# Changing a helical minibinder against Paracoccus Hsp15

An aspartate in the C-terminal tail of Paracoccus heat shock protein Hsp15 places a negative charge beside a largely nonpolar patch of strands. This is the site that a 73-residue helical minibinder covers. All structures and binding effects here come from computation, and none is measured.

Target sequence: MSETAETLRLDKWLFFARFFKSRGVAAERIERGGIRLNGQPCRKPGRAIRPGDLIVISAFGHLRCIRVTALPERRGPASEARESYEILDDGAAQKSG

Starting binder sequence: SARMVYIQRLKALAFVDVMADRLSRGKLTKRQLRRRAREYARALRRRPEYRDIAEEFDRLVREVLRAADEAAQ

Co-folded model of the target and the binder:
């Protein structure tokens, strides 16, 4: 019986979840630095991630702290991509809190 | 909340990582880095619970600038 949980490479996940336009761009951005996985800097595009992992990433001019909730098998439409993560920081919620 | 403090610390650390990369690649000047970092730290300090993060952040920014000066020699 398999005791191994499903994982997906970080570069693939970022591409499938639509944080970057291609897997190659995702890999380059990971290697450049500025992405943190579960609190630690990560420069390895092939780093295995799984649901529950915490990612801090700069995308579209904003730093986001997100939690992985699913591992998509493909790059689907934006609505499907949004179902694979939860945004943990809400600018409006932070300002009011 | 402790969760929000943790999240804000991670974002501040990632900000430093991104700025350091841009500086090393010539996409950001030291003056621009200092300006953006000062603005970020000021925003953190609006909340007393983020003061320790702001102090850590300021220290890390100084280290980045010092490292950039040493690399240029």
């Amino acid at each position: 019986m398999s005791e191994t949980a499903e994982t997906l490479r970080l570069d693939k996940w970022l591409f499938f979840a639509r944080f970057f336009k291609s897997r190659g761009v995702a890999a380059e951005r990971i290697e450049r630095g500025g992405i943190r996985l579960n609190g630690q800097p990560c420069r390895k595009p092939g780093r295995a991630i799984r649901p529950g992992d915490l990612i801090v990433i700069s995308a579209f001019g904003h730093l986001r702290c997100i939690r992985v909730t699913a591992l998509p098998e493909r790059r689907g439409p934006a609505s499907e991509a949004r179902e694979s993560y939860e945004i943990l920081d809400d600018g409006a919620a932070q300002k009011s809190g | 909340s402790a969760r929000m403090v943790y999240i804000q610390r991670l974002k501040a650390l990632a900000f430093v990582d991104v700025m350091a990369d841009r500086l090393s690649r010539g996409k950001l000047t030291k003056r621009q880095l200092r300006r953006r970092a000062r603005e970020y730290a000021r925003a953190l300090r609006r909340r007393p619970e983020y003061r320790d993060i702001a102090e850590e952040f300021d220290r890390l920014v100084r280290e980045v600038l010092r490292a950039a000066d040493e690399a240029a020699q």

At the start, the binder's first helix runs across the site. Its I7 rests against target C65 and L88, L10 against G39 and V56, and F15 against L63. Binder K11 lies along target L63 and forms a salt bridge with the tail aspartate, D89. Binder L13 and D17 meet target R36, while binder D21 and R25 sit by target R32.

Each step alters the reference, meaning the best design so far, and is compared with it.

## Step 1: K11W/A14Y/R25W

With K11W/A14Y/R25W, predicted binding comes out far weaker than for the reference. Three aromatic residues enter the binder's first helix. W11 gives up the salt bridge to target D89, Y14 replaces an alanine that only grazes target G34, R36, V56 and L63, and W25 removes a positive charge next to target R32. The variant has no reliable placement on the target, and this step alone cannot apportion the blame. The starting design stays the reference.

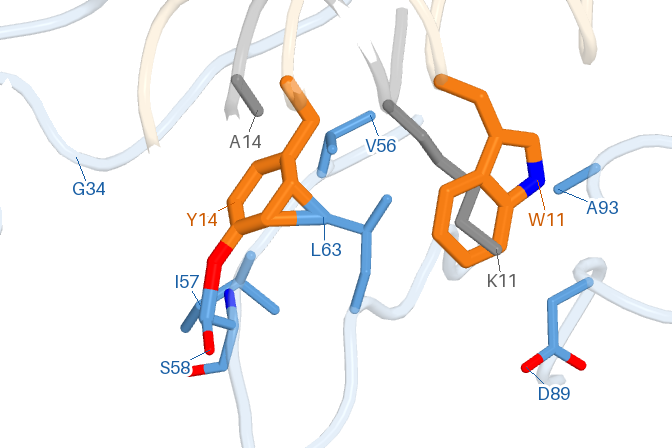
Binder changes K11W and A14Y near target G34, V56, L63 and D89, with old side chains in gray, new ones in orange and target residues in blue. Each close-up shows one of several predicted models, with close polar atoms joined by dashes; only those that persist from model to model count as bonds in the text.

## Step 2: K11E

Per the calculation, K11E appears to compromise binding severely. Lysine offers a hydrocarbon stem to target L63 and a positive tip to D89. Glutamate is shorter and would bring a negative charge toward that aspartate. No dependable complex emerges to inspect, but trading attraction for repulsion is a likely cause. The binder keeps K11.

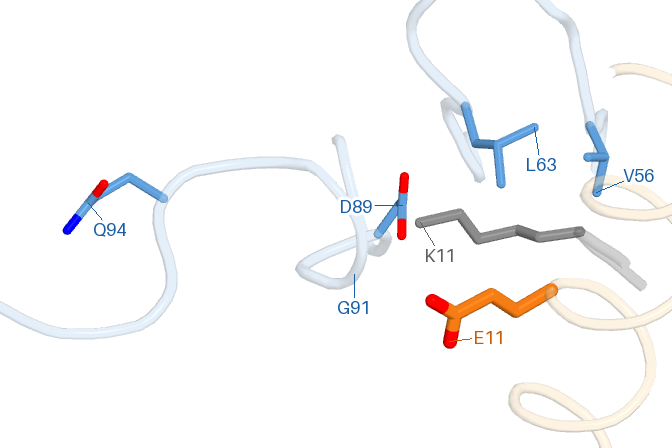
Binder change K11E with target V56, L63, D89 and Q94.

## Step 3: D69A

Carrying D69A, the binder is predicted to bind like the reference. Position 69 is on its third helix, and neither aspartate nor alanine makes a lasting contact with the target. Removing a charge away from the interface seems to matter little, and the change is not kept.

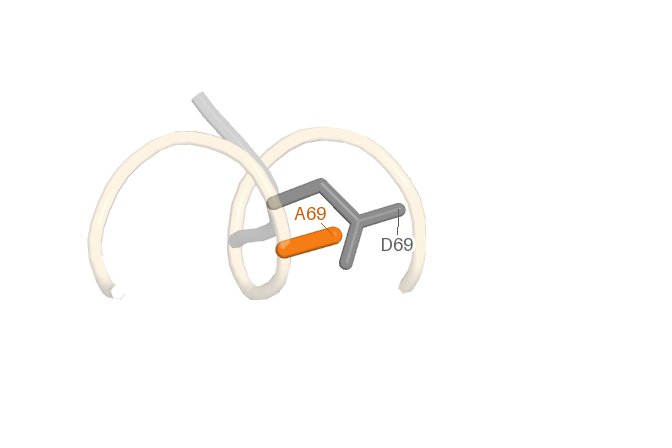
Binder change D69A, with no target residue close enough to draw.

## Step 4: A14F

Introduce A14F and the result is a steep decline in predicted binding. Binder A14 lightly brushes target G34, R36, V56 and L63, surroundings that might seem to invite a larger nonpolar group. With phenylalanine, however, the binder finds no convincing position. A broad, rigid ring may be the wrong shape for this space, which could also have hurt Y14 in step 1. Alanine stays.

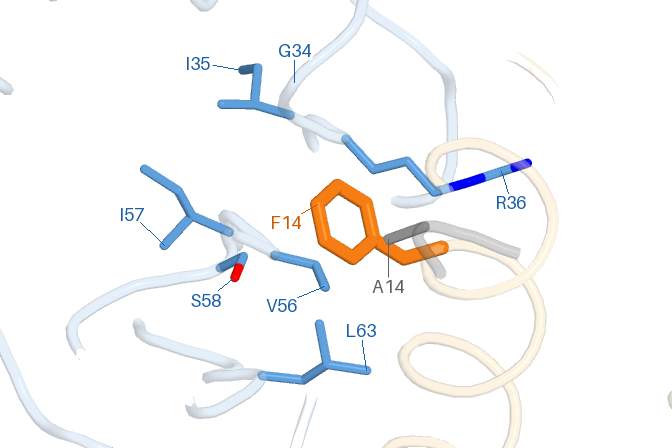
Binder change A14F among target G34, I35, R36, V56, I57, S58 and L63.

## Step 5: A43S

Binding to the target under A43S is predicted to be preserved. On the binder's second helix, A43 has no persistent partner, whereas serine's hydroxyl makes a hydrogen bond to target Q94 in the tail. Elsewhere, binder D21 loses its contact with target R32. The two effects may cancel, or a bond to a loop may simply add little. The reference is unchanged.

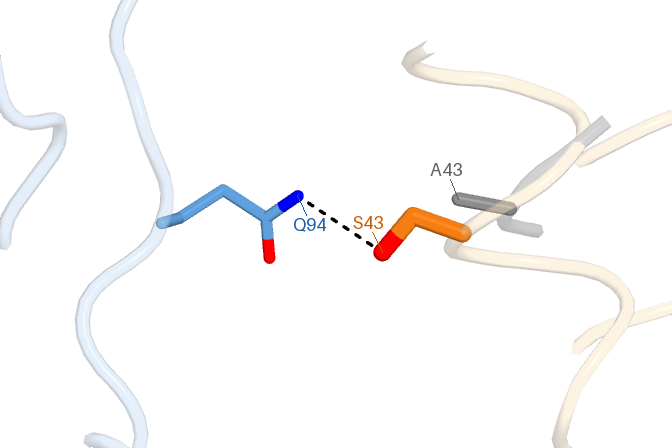
Binder change A43S beside target Q94.

## Step 6: L10F

With L10F, computed binding comes out weaker than for the reference. Binder L10 fits against target G39 and V56, where a loop meets the strands. Phenylalanine is also hydrophobic, but the variant's placement is too uncertain to assign contacts. Leucine's smaller, branched shape probably suits this spot better, and it is retained.

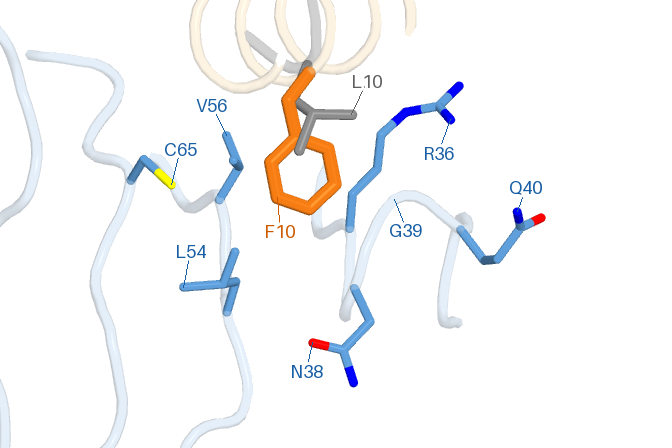
Binder change L10F near target R36, G39, L54, V56 and C65.

## Step 7: Q8F/K11N/Y40M

Per the modelling, Q8F/K11N/Y40M appears to weaken binding greatly. In the reference, binder Q8 only skims target Q94, and Y40 on the second helix only skims L63. K11 is far more engaged, and a short, neutral asparagine cannot reproduce its salt bridge to target D89. That makes K11N a suspect, though the changes arrive together and yield no trustworthy complex. All three are dropped.

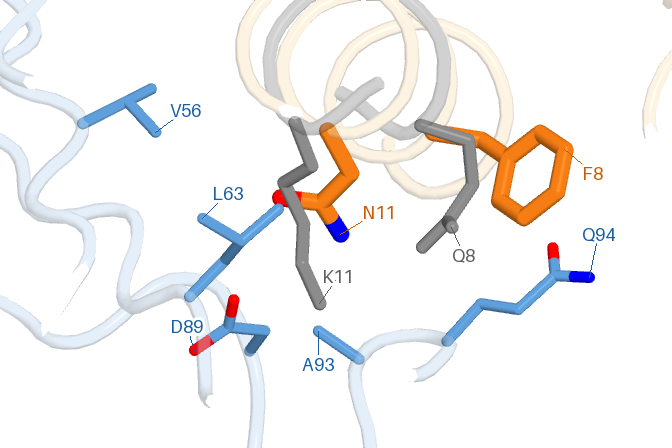
Binder changes K11N and Q8F with target V56, L63, D89, A93 and Q94.

## Step 8: V18L/D21E/R25Y

Carrying V18L/D21E/R25Y, the binder is predicted to bind better than the reference. All three changes lie toward the end of its first helix. V18 makes only glancing contact with target G34 and S58, while the longer leucine settles against G34 and L63. E21 keeps aspartate's contact with target R32 and adds a salt bridge. Y25 still leans on R32, without bringing a positive charge alongside it.

Each looks chemically reasonable, but the gain belongs to the set. This variant becomes the reference.

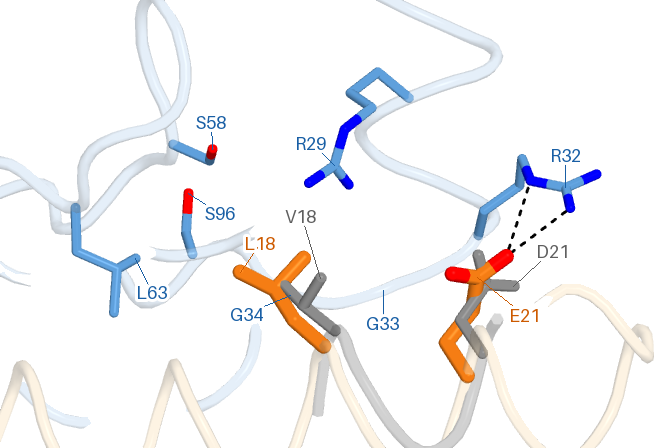
Binder changes V18L and D21E near target R32, G33, G34, S58 and L63.

## Step 9: Y25R

Introduce Y25R and predicted binding improves. The original arginine returns to the binder, lying against target R32 as tyrosine does and again placing like charges close together. These contacts do not explain the gain.

The comparison does suggest that tyrosine was not the helpful part of step 8, and it shows that nearby like charges need not be worth removing. The new reference is the starting design plus V18L/D21E.

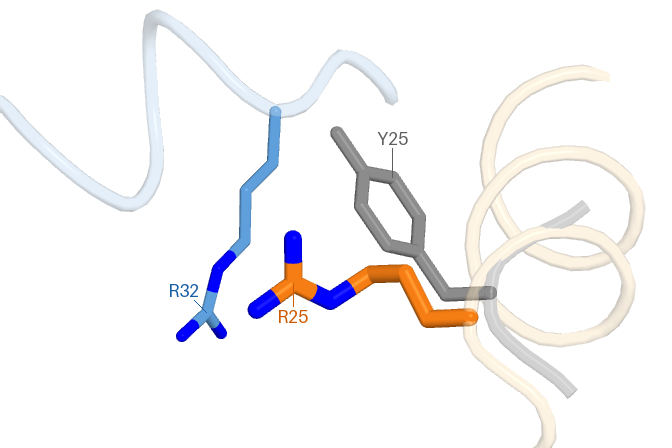
Binder change Y25R beside target R32.

## Step 10: K11P

Binding to the target under K11P is predicted to be badly impaired. Binder K11 now touches target L63 and C65 as well as pairing with D89. Proline makes nonpolar contact with V56, L63 and C65 but loses the salt bridge, and binder R22 loses its hydrogen bond to the backbone of target S96. Proline also lacks the backbone NH that a helix uses, so helix strain may compound the loss of charge. The change is discarded.

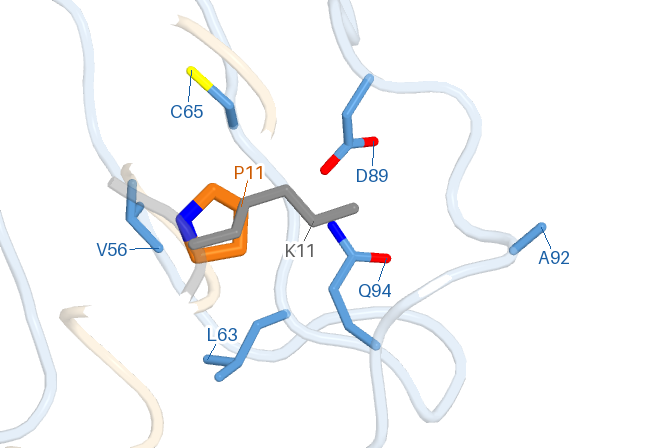
Binder change K11P with target V56, L63, C65 and D89.

## Step 11: E21D

With E21D, predicted binding comes out weaker than for the reference. This reverses one change from step 8 in isolation, so it supports a contribution from binder E21. Both acids touch target R32, and in this background neither shows a salt bridge to it. The bond from binder R22 to the target S96 backbone disappears with aspartate. Glutamate's longer reach or greater preference for a helix may account for the difference. E21 is kept.

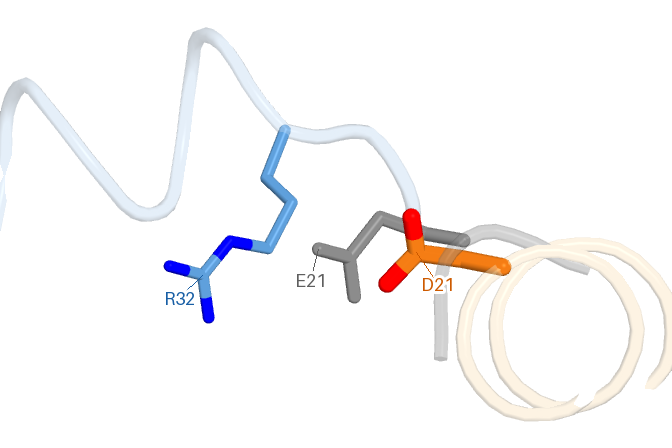
Binder change E21D beside target R32.

## Step 12: K11R/L13E/R36Q

Per the calculation, K11R/L13E/R36Q appears to compromise binding heavily. Some contacts look attractive: binder R11 keeps the D89 salt bridge and hydrogen-bonds to the target L63 backbone, E13 forms a salt bridge with target R36, and A14 moves against target R36 and L63.

However, the binder's own residue 36, on its second helix, loses its bond to the target G97 backbone on becoming glutamine. Binder L10 also leaves target G39 and V56, and R22 releases S96. The new polar contacts may come at the cost of how the helix sits, although no single change can be blamed. The reference stands.

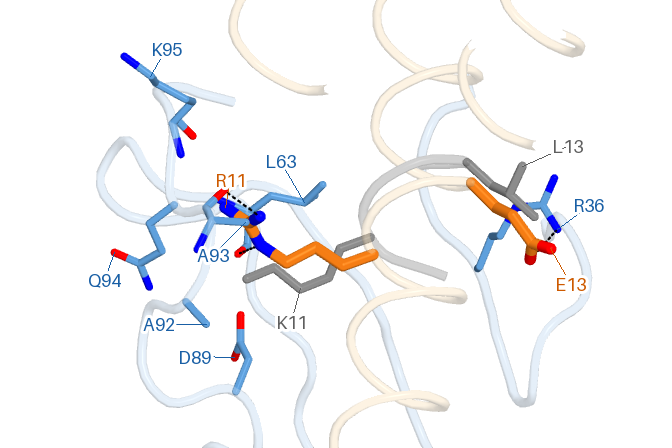
Binder changes K11R and L13E with target R36, L63, D89 and Q94.

## Step 13: L13G

Carrying L13G, the binder is expected to bind worse than the reference. Binder L13 lies against target R36, whose long stem offers nonpolar surface, and glycine leaves hardly any contact there. Binder F15 loses target L63, while Y6 gains L54 and A14 gains R36 and L63. Binder R3 also moves away from the like-charged target R67. These gains evidently do not compensate, perhaps because glycine both removes packing and loosens the helix. Leucine remains.

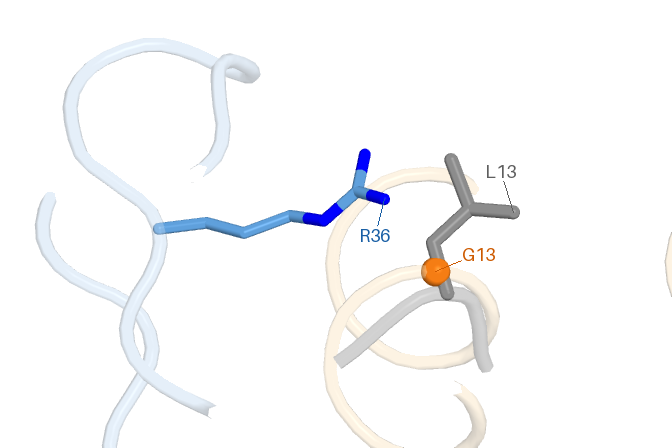
Binder change L13G beside target R36.

## Step 14: R22L

Introduce R22L and the prediction is a decline in binding. From the binder's first helix, R22 hydrogen-bonds to the backbone of S96 and G97 at the tip of the target's tail. Leucine's side chain cannot donate such bonds and finds no regular partner. Binder A14 gains contact with target R36, but the loss of the tail bonds probably outweighs it. R22 stays.

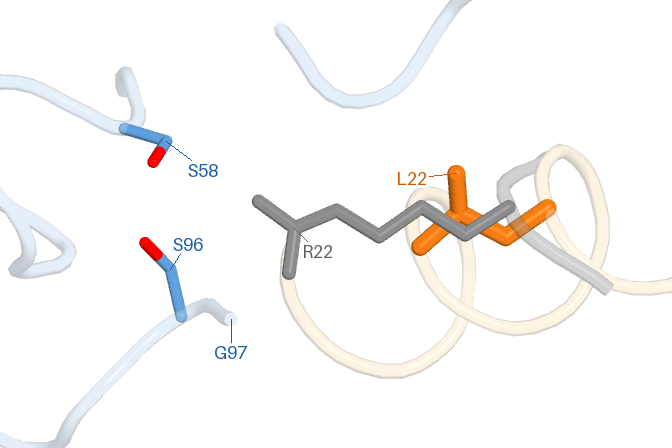
Binder change R22L with target S58, S96 and G97.

## Step 15: L13V/R22F/Y40Q

Binding to the target under L13V/R22F/Y40Q is computed to be strongly impaired. Binder V13 still touches target R36, but F22 loses the bonds to S96 and G97. Binder Y40, which by now both rests against target Q94 and hydrogen-bonds to it, gives way to a glutamine that does neither. Binder F15 also parts from target L63, although K11 gains a bond to that residue's backbone.

Weaker hold on the tail is a plausible cause and agrees with step 14, but the individual effects are unresolved. None of these changes is carried forward.

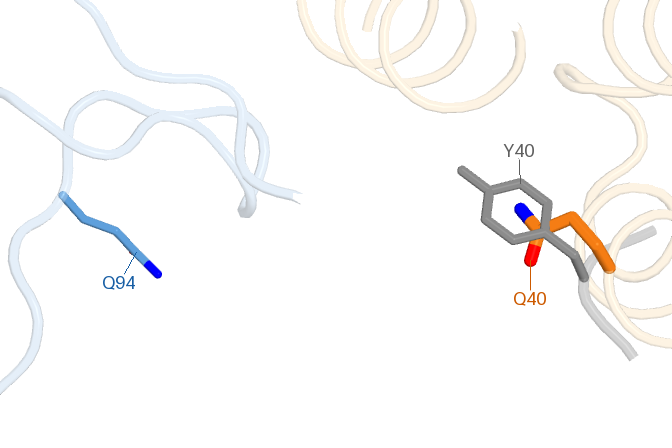
Binder change Y40Q beside target Q94.

## Step 16: E21R

With E21R, predicted binding comes out much weaker than for the reference. Binder R21 keeps contact with target R32 and reaches G33, hydrogen-bonding to its backbone. Binder Y6 gains target L54, while R22 loses its bond to G97. The change also replaces an acid with another positive charge near target R32, where binder R25 already sits. That accumulation may outweigh the added contacts. Glutamate is retained.

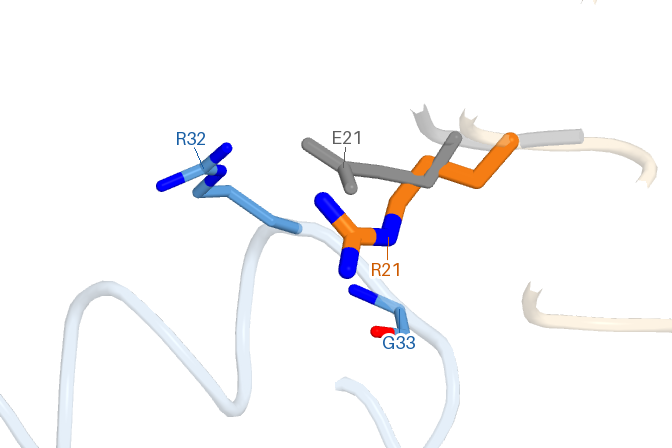
Binder change E21R with target R32 and G33.

## Step 17: A14L

Per the modelling, A14L appears to boost binding. In the reference, binder A14 rests against target V56. Leucine keeps that contact and extends to G34, I35, I57 and L63, spanning loop and strands. Binder Y40 also comes against target L63.

Phenylalanine fared badly here in step 4, albeit in the starting background. Together the results suggest room for a branched aliphatic side chain, but a poor fit for an aromatic ring. This variant becomes the reference.

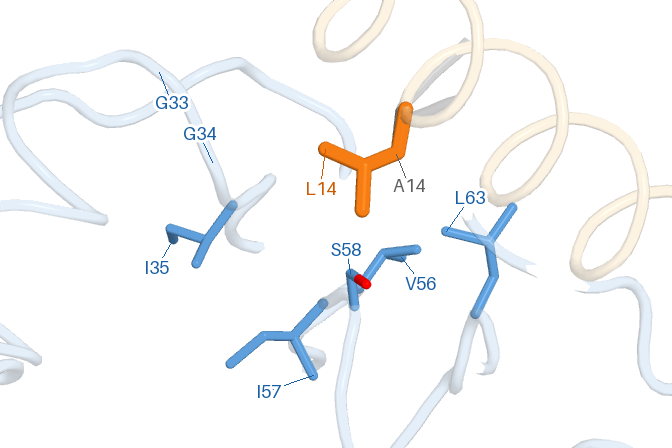
Binder change A14L among target G33, G34, I35, V56, I57, S58 and L63.

## The final design and what Hsp15 asks of a binder

The best design carries A14L/V18L/D21E. It is predicted to bind far better than the start, and its interface is modelled with confidence.

Final binder sequence: SARMVYIQRLKALLFVDLMAERLSRGKLTKRQLRRRAREYARALRRRPEYRDIAEEFDRLVREVLRAADEAAQ

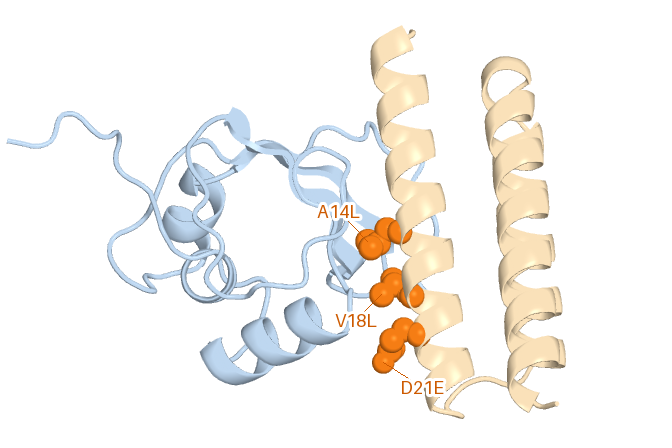
The whole final complex, with the target in pale blue, the binder in pale orange and side chains that differ from the start as orange spheres.

The predictions favor a first helix that lays nonpolar side chains across target V56, L63, C65 and their neighboring loops. Binder I7, L10, L14 and F15 supply this surface, with L13 against target R36. Leucine is preferred to phenylalanine at position 10, to glycine at 13 and to alanine at 14, where aromatic rings fare poorly. L18 is carried along, but it is never tested alone and is not among the final model's main contacts.

Around that core, the predictions favor lysine at binder position 11, pairing with target D89. Every variant replacing it does far worse, though only glutamate and proline are tested singly. Near target R32, they favor glutamate over aspartate or arginine at 21, and arginine over tyrosine at 25 despite the like charge. Binder D17 pairs with target R36 but is never varied.

Toward the target's tail, the predictions favor keeping hydrogen-bond donors. Binder R36 bonds to the G97 backbone and Y40 to Q94, although both are changed only in combinations. Arginine beats leucine at 22, even though its tail bonds are not evident in the final model.

The changes to avoid, on these predictions, are aromatic rings at 10 and 14, proline at 11, glycine at 13 and charge reversals at 11 and 21. An extra hydrogen bond or salt bridge is no guarantee of better predicted binding when existing contacts are lost along the way.